Mutating a minibinder against a Tex-like N-terminal domain

The starting design was an 84-residue helical minibinder, and the model could not place it on its target with any confidence. That target was a Tex-like protein N-terminal domain-containing protein from the Terrabacteria group, possibly just one domain of it. Binding was never measured, and every structure and effect described here came from a prediction model.

Target sequence: MEDKIAQAIAAETGINLKQIINTISLLDADNTIPFIARYRKEVTGGLDEVQIRQIQELLTTYRNLEKRKEDVIRIIEEQGKLTPELKEQILSAATITKVEDLYLPYRPKRKTRASVAREKGLEPLAEFIHQGVGDLESELEKYLNEHVPSAKEALQGALDILA

Starting binder sequence: ETLLEKMKKVKNEEDFREILEELKNMPESEFPEFPEIMEFYQESEQFKKLKETNPELSEELRKVFKKLQKKFFEWDEERERRNQ

In silico complex, binder last:
Amino acid sequence: MEDKIAQAIAAETGINLKQIINTISLLDADNTIPFIARYRKEVTGGLDEVQIRQIQELLTTYRNLEKRKEDVIRIIEEQGKLTPELKEQILSAATITKVEDLYLPYRPKRKTRASVAREKGLEPLAEFIHQGVGDLESELEKYLNEHVPSAKEALQGALDILA
Amino acid sequence: ETLLEKMKKVKNEEDFREILEELKNMPESEFPEFPEIMEFYQESEQFKKLKETNPELSEELRKVFKKLQKKFFEWDEERERRNQ
Repeated sequence: MEDKIAQAIAAETGINLKQIINTISLLDADNTIPFIARYRKEVTGGLDEVQIRQIQELLTTYRNLEKRKEDVIRIIEEQGKLTPELKEQILSAATITKVEDLYLPYRPKRKTRASVAREKGLEPLAEFIHQGVGDLESELEKYLNEHVPSAKEALQGALDILA
Repeated sequence: ETLLEKMKKVKNEEDFREILEELKNMPESEFPEFPEIMEFYQESEQFKKLKETNPELSEELRKVFKKLQKKFFEWDEERERRNQ
């Protein structure tokens, strides 16, 4: 994994692979970029602050991309939906955006206040309120159950749908 | 006894805390040795293991070394200007 990241940085920057590997080691050891550029020249082979900062930025980007690929593959596999073809598409993705696009169909459904209220059957109540006709107090009583125990909660749920 | 010599002899948490305090109060007379001090800190197995045994102390040391890198850089640049 780290070898692939170093090679990708080399390909993008034109900096020698050994220089990149050595610079990554220094960055991971908490050397600051100005310190590396001035006091670790023999280790980096003479890289300047601009080159070291390029390496740092790309290193962060590629590490985040690879971590996200691993997470997405694991999540889809836990759902029982990971195919060899999908795994290869995710592994070959060049950007975080592509990984998220491939992951989109497999995301857990986000719970919003509106979605929770819809699960409780409050959409017709929201429509009643939106139209503004009739006796609201009487209408609220129709939606009470173990999951909506009061008119206050029914009203709030309907308002969440309308927001 | 130099700070580097103390670092090489570190054995327990009290030693690490003494080193931390000396780093926080490091006089400019010690700055010429700072690159060696930083290198030893980075390579020493005792300091690497501190992350596991006392993470809070390890983080304090990391922060101090980051600040010292900046102070050393500024000191060395000023020194070179005076010698021109």

Each mutant was made from the current lead, meaning the best design up to that point, and compared with it. Mutations always refer to the binder.

1. The Glu80Asp variant was predicted to be neutral for binding. The mutation shortened an acidic side chain in helix 5 while keeping its charge. Neither version had a reliable pose, so there were no contacts to compare, and the starting design remained the lead.

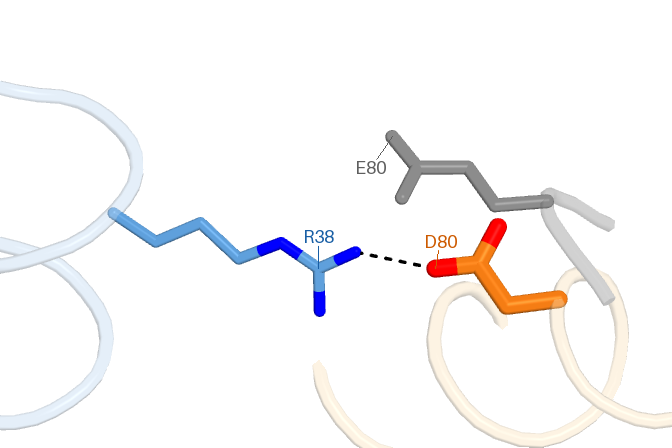
Glu80Asp near target Arg38, with the old side chain in gray, the new one in orange and target residues in blue. Each close-up shows one of several predicted models, with close polar atoms joined by dashes; the text goes by what most predictions agree on, which may be fewer bonds.

2. The Gln42Val mutant was classed by the model as affinity-reducing and was dropped. In helix 3, an amide able to donate and accept hydrogen bonds gave way to a branched hydrocarbon, which also suits helices less well. With the pose still uncertain, the loss could not be traced to a contact.

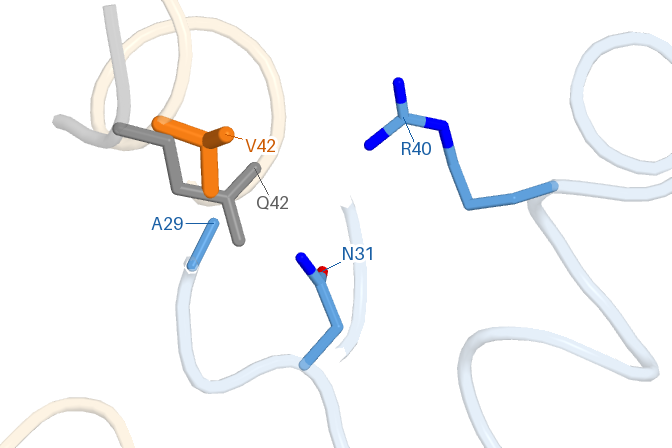
Gln42Val with target Ala29, Asn31 and Arg40.

3. Glu80Gln left predicted binding about as it was. It removed the charge in helix 5 at nearly constant size, and the binder again found no dependable placement. The lead was unchanged, and little could be concluded about what this position might do in a docked binder.

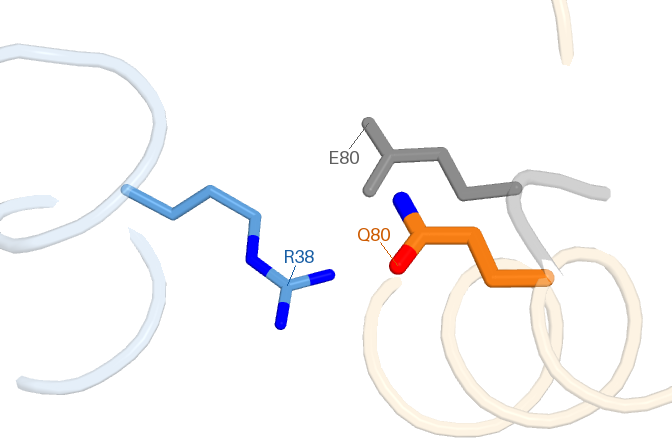
Glu80Gln with target Arg38.

4. The Arg62His mutation compromised predicted affinity and was not kept. A long, positive side chain in helix 5 became a shorter, mostly neutral ring. Lost reach or charge may have mattered, but there was no trustworthy pose in which to check.

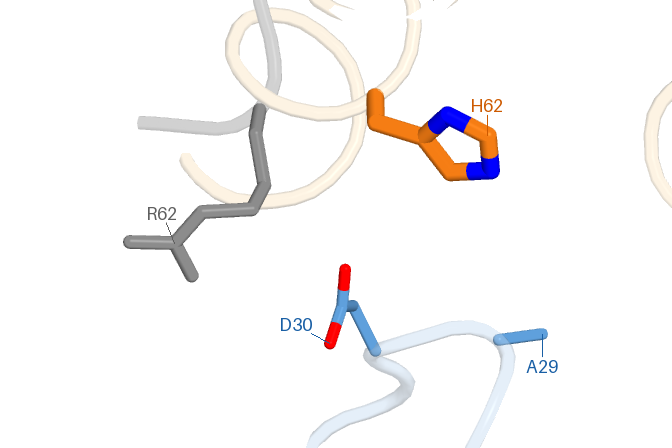
Arg62His with target Ala29 and Asp30.

5. The verdict on Phe73Met was greatly improved binding in the model. The binder now had a confident pose, with Met73 of helix 5 lying against Pro34, Phe35 and Tyr39 on a helical part of the target. Methionine is hydrophobic but flexible, and it plausibly fitted among these rings where a rigid phenylalanine could not. This mutant became the current lead.

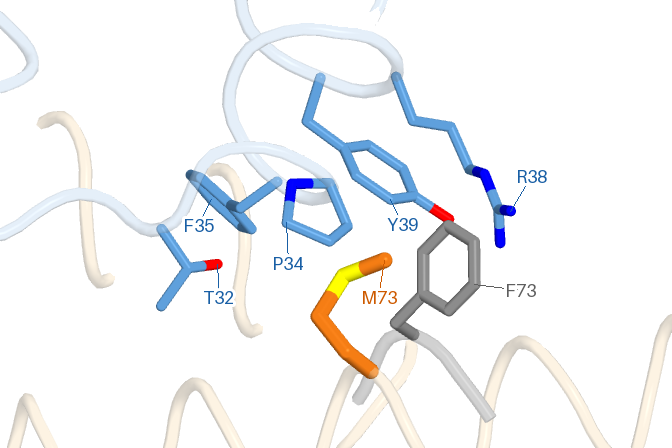
Phe73Met with target Thr32, Pro34, Phe35, Arg38 and Tyr39.

6. Following Asp76Glu, predicted affinity decreased. Asp76, in helix 5, had formed a salt bridge with target Arg38 and had both hydrogen-bonded to and rested against target Tyr39. Glutamate kept all of this and added packing on Arg38, but binder Pro35 lost touch with target Phe35. The local contacts did not explain the drop, though the longer side chain may have nudged the binder out of position. Aspartate was retained.

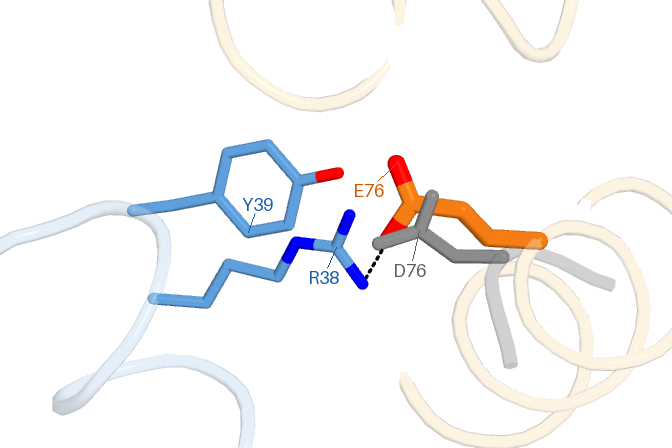
Asp76Glu with target Arg38 and Tyr39.

7. The Glu77Asp variant was computed to be neutral for binding. Glu77, in helix 5, had only grazed target Arg38, whereas aspartate formed a salt bridge with it. Elsewhere, binder Glu43 lost its salt bridge with target Arg40, and binder Glu39 no longer sat close to the like charge of target Glu42. These changes may have offset one another, and the lead stood.

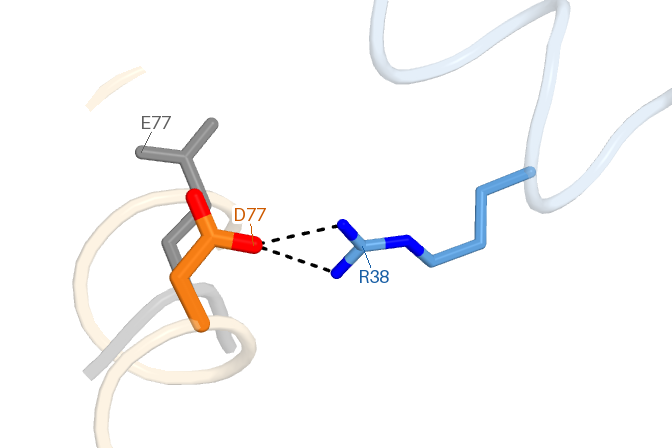
Glu77Asp with target Arg38.

8. Met26Leu was classed as affinity-neutral in the prediction. The position lay in a binder loop, and neither hydrophobic side chain made lasting contact with the target. The mutation was not carried forward.

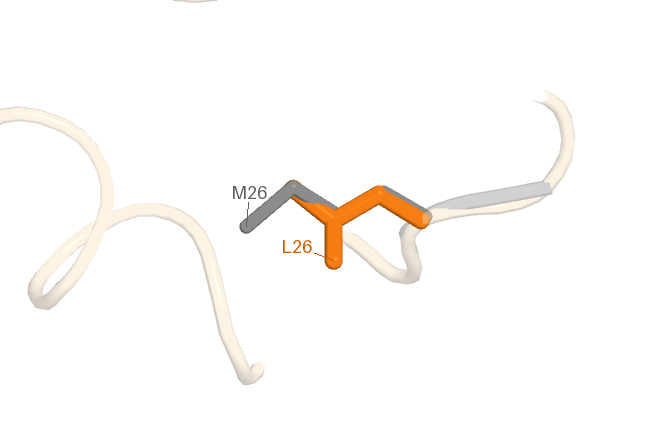
Met26Leu, with no target residue close enough to be drawn.

9. Asp76Lys weakened predicted binding. Lysine still lay against target Tyr39, but the hydrogen bond to it and the salt bridge with target Arg38 were gone, as was the contact of binder Pro35 with target Phe35. A positive charge was probably a poor neighbor for the arginine, and Asp76 stayed.

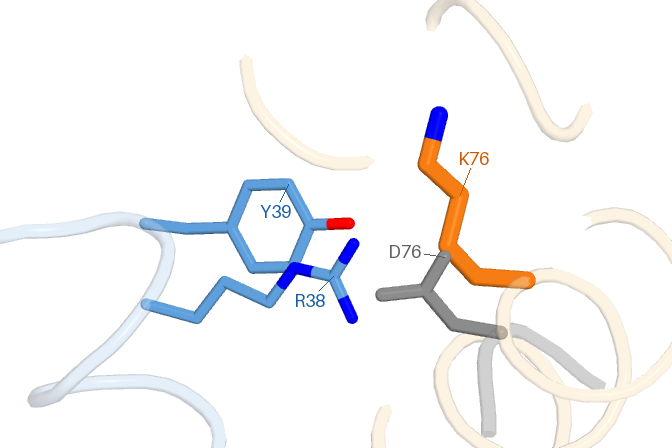
Asp76Lys with target Arg38 and Tyr39.

10. The Arg79Phe mutation lowered the computed affinity and was discarded. Arg79, in helix 5, had just brushed target Tyr39, and phenylalanine made no consistent contact at all. So faint a contact hardly accounted for the result; leaving a hydrophobic ring without a partner may have contributed.

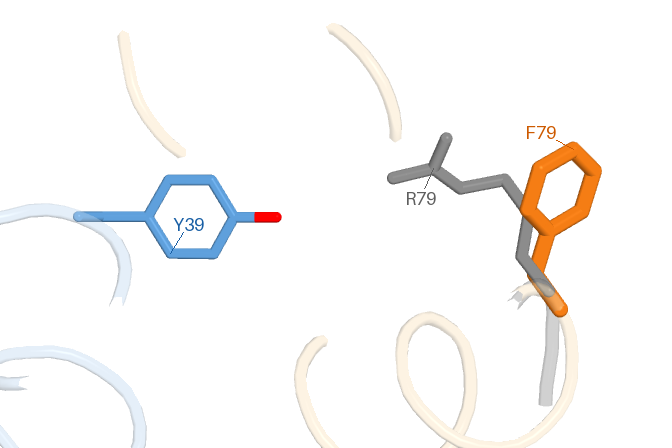
Arg79Phe with target Tyr39.

11. For Arg62Lys, the verdict was much better predicted binding. Arginine had packed against Asp30 in a target loop and formed a salt bridge with it, while lysine kept only the packing. The wider interface shifted too. Binder Tyr41 gained a hydrogen bond and packing with target Asp30, and binder Gln42 settled against target Ala29. Meanwhile, binder Pro35 left target Phe35 and Tyr39, and binder Met38 left target Phe35.

The benefit probably came from this repositioning. Given the earlier result with histidine, a slim, flexible, positive side chain seemed to suit the position. The mutant became the current lead, carrying Phe73Met/Arg62Lys.

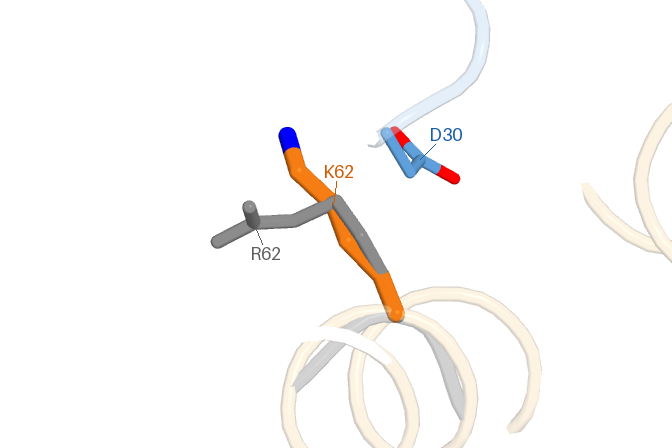
Arg62Lys with target Asp30, the old binder laid onto the new pose.

12. With Pro35Phe, modelled affinity increased. In the lead's new pose, Pro35 of helix 3 had no stable contact with the target, whereas phenylalanine reached the target's own Phe35 and Tyr39. The larger ring probably helped by covering more of this aromatic patch. The current lead became Phe73Met/Arg62Lys/Pro35Phe.

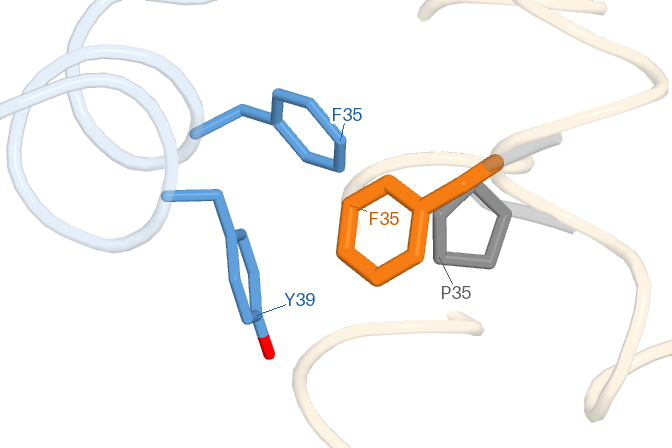
Binder Pro35Phe with target Phe35 and Tyr39.

13. The Gln42Met variant was predicted to destabilize binding. Gln42 had packed against target Ala29 and hydrogen-bonded to both its backbone and target Asn31. Methionine, of similar length, preserved only the packing. This suggested that the polar tip was the useful part, and glutamine was kept.

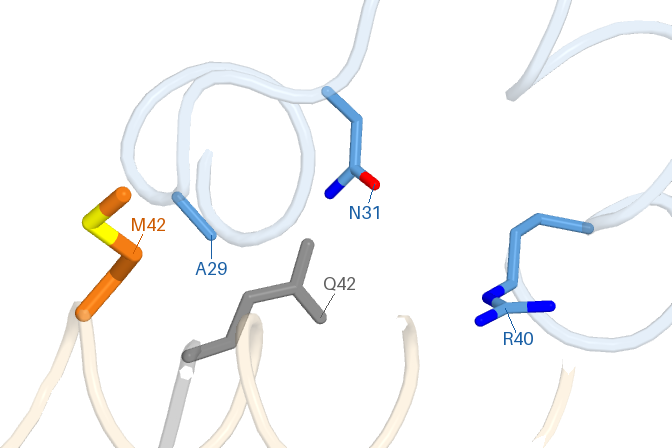
Gln42Met with target Ala29, Asn31 and Arg40.

14. The model classed Glu22Leu as affinity-neutral. Position 22, in helix 2, did not engage the target as either an acid or a hydrophobe, so the change in chemistry had no partner to act on. The lead stayed the same.

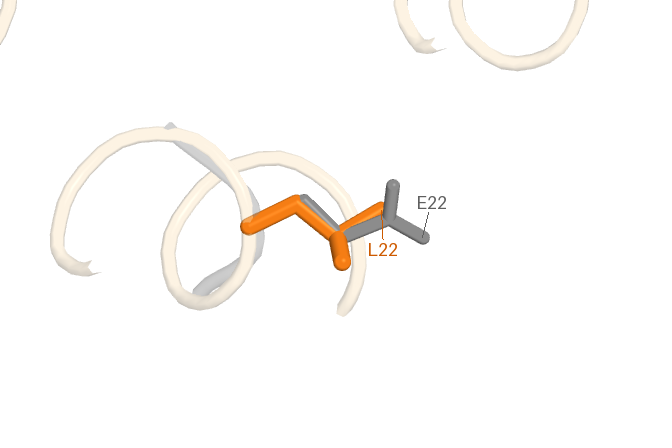
Glu22Leu, with no target residue near enough to be shown.

15. Gln42Ser left computed binding roughly where it had been. Serine gave up the contacts with target Ala29 but still hydrogen-bonded to target Asn31. In addition, binder Phe35 gained packing on target Arg40, and binder Lys51 gained a hydrogen bond to the backbone of target Asp28, which may have compensated. Since valine and methionine had both fared worse, hydrogen bonding seemed to matter more here than size. The lead kept Gln42.

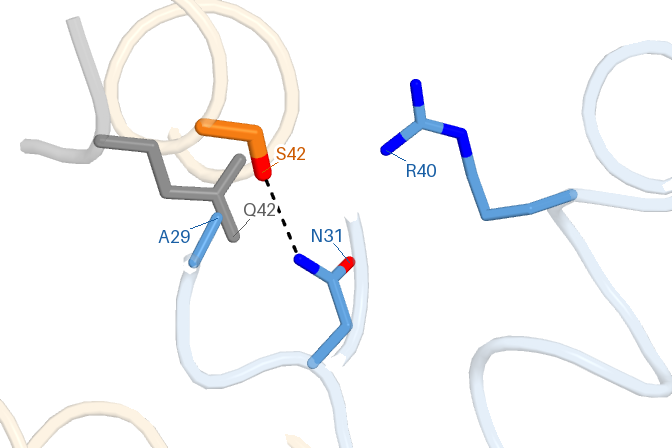
Gln42Ser with target Ala29, Asn31 and Arg40.

16. The Asp76Ile mutation severely compromised predicted affinity and was rejected. Isoleucine could form neither the salt bridge with target Arg38 nor the hydrogen bond to target Tyr39, and it scarcely reached either residue. Binder Phe72 also came away from target Phe35. Taken with the glutamate and lysine mutants, this pointed to a need for both negative charge and short length.

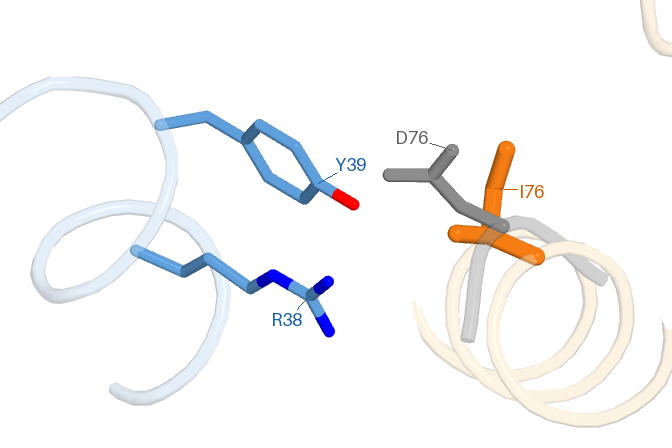
Asp76Ile with target Arg38 and Tyr39.

17. The verdict on Met73Asn was sharply reduced binding in the model. Met73 had nestled against target Pro34, Phe35, Arg38 and Tyr39. Asparagine hydrogen-bonded to Arg38 but kept only the packing on Tyr39, and binder Phe72 again lost target Phe35. A new polar bond apparently could not replace the hydrophobic fit, so methionine stayed.

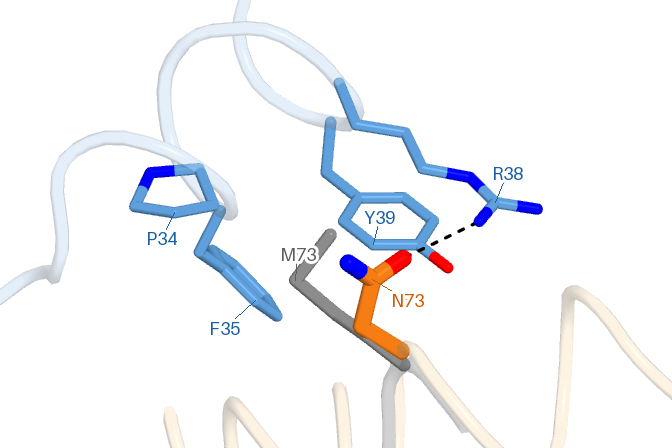
Met73Asn with target Pro34, Phe35, Arg38 and Tyr39.

18. After Lys66Arg, predicted affinity was maintained. Lys66, in helix 5, had lain against Asp30 and Thr32 of the target loop, while arginine touched only Thr32. The position seemed to tolerate either long, basic side chain, and the lead was not replaced.

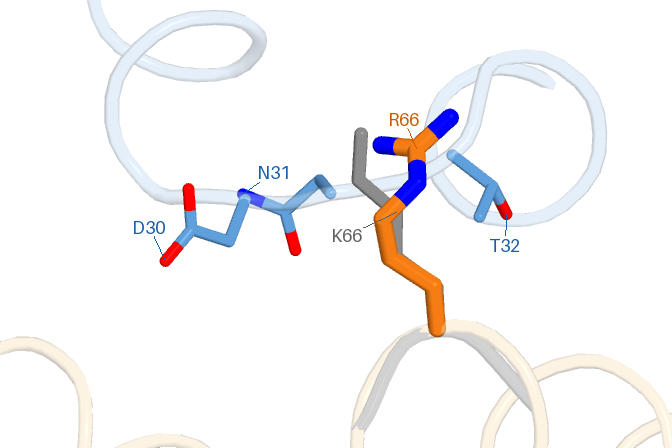
Lys66Arg with target Asp30, Asn31 and Thr32.

The best design overall was Phe73Met/Arg62Lys/Pro35Phe, which had a confident interface and far better predicted binding than the start.

Final binder sequence: ETLLEKMKKVKNEEDFREILEELKNMPESEFPEFFEIMEFYQESEQFKKLKETNPELSEELKKVFKKLQKKFMEWDEERERRNQ

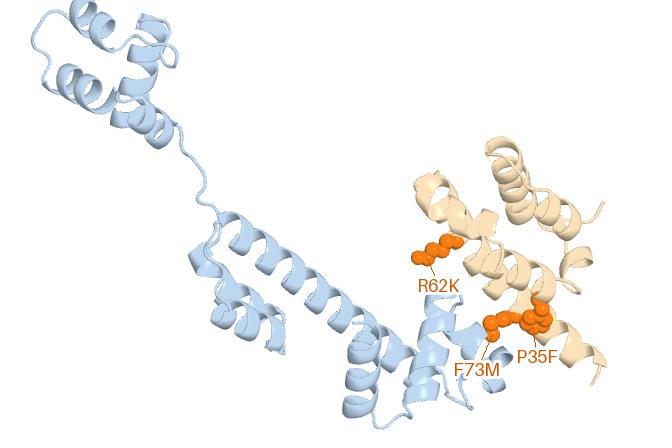
The whole final complex, with the target in pale blue, the binder in pale orange and the side chains that differ from the start as orange spheres.

The predictions favored a binder that used helices 3 and 5 to cover the target's hydrophobic patch of Pro34, Phe35 and Tyr39. This called for a flexible hydrophobe, methionine, at binder position 73 and an aromatic ring at 35. Binder Phe34, Met38 and Phe72 also packed on the patch in the final complex, though none was varied. Beside it, target Arg38 and Tyr39 were best served by a short acid, Asp76. Binder Glu80 also paired with Arg38, but was tested only before a reliable pose existed.

Along target Ala29 to Thr32, the predictions favored polar partners: lysine at binder position 62, glutamine or serine at 42, and lysine or arginine at 66. Binder Tyr41 and Gln69, both untested, supplied further hydrogen bonds. The model disfavored phenylalanine or asparagine at 73, a longer, positive or hydrophobic residue at 76, hydrophobes at 42, histidine at 62 and phenylalanine at 79. Extra salt bridges were no guarantee of a predicted gain, and mutations away from the interface, at 22 and 26, offered none.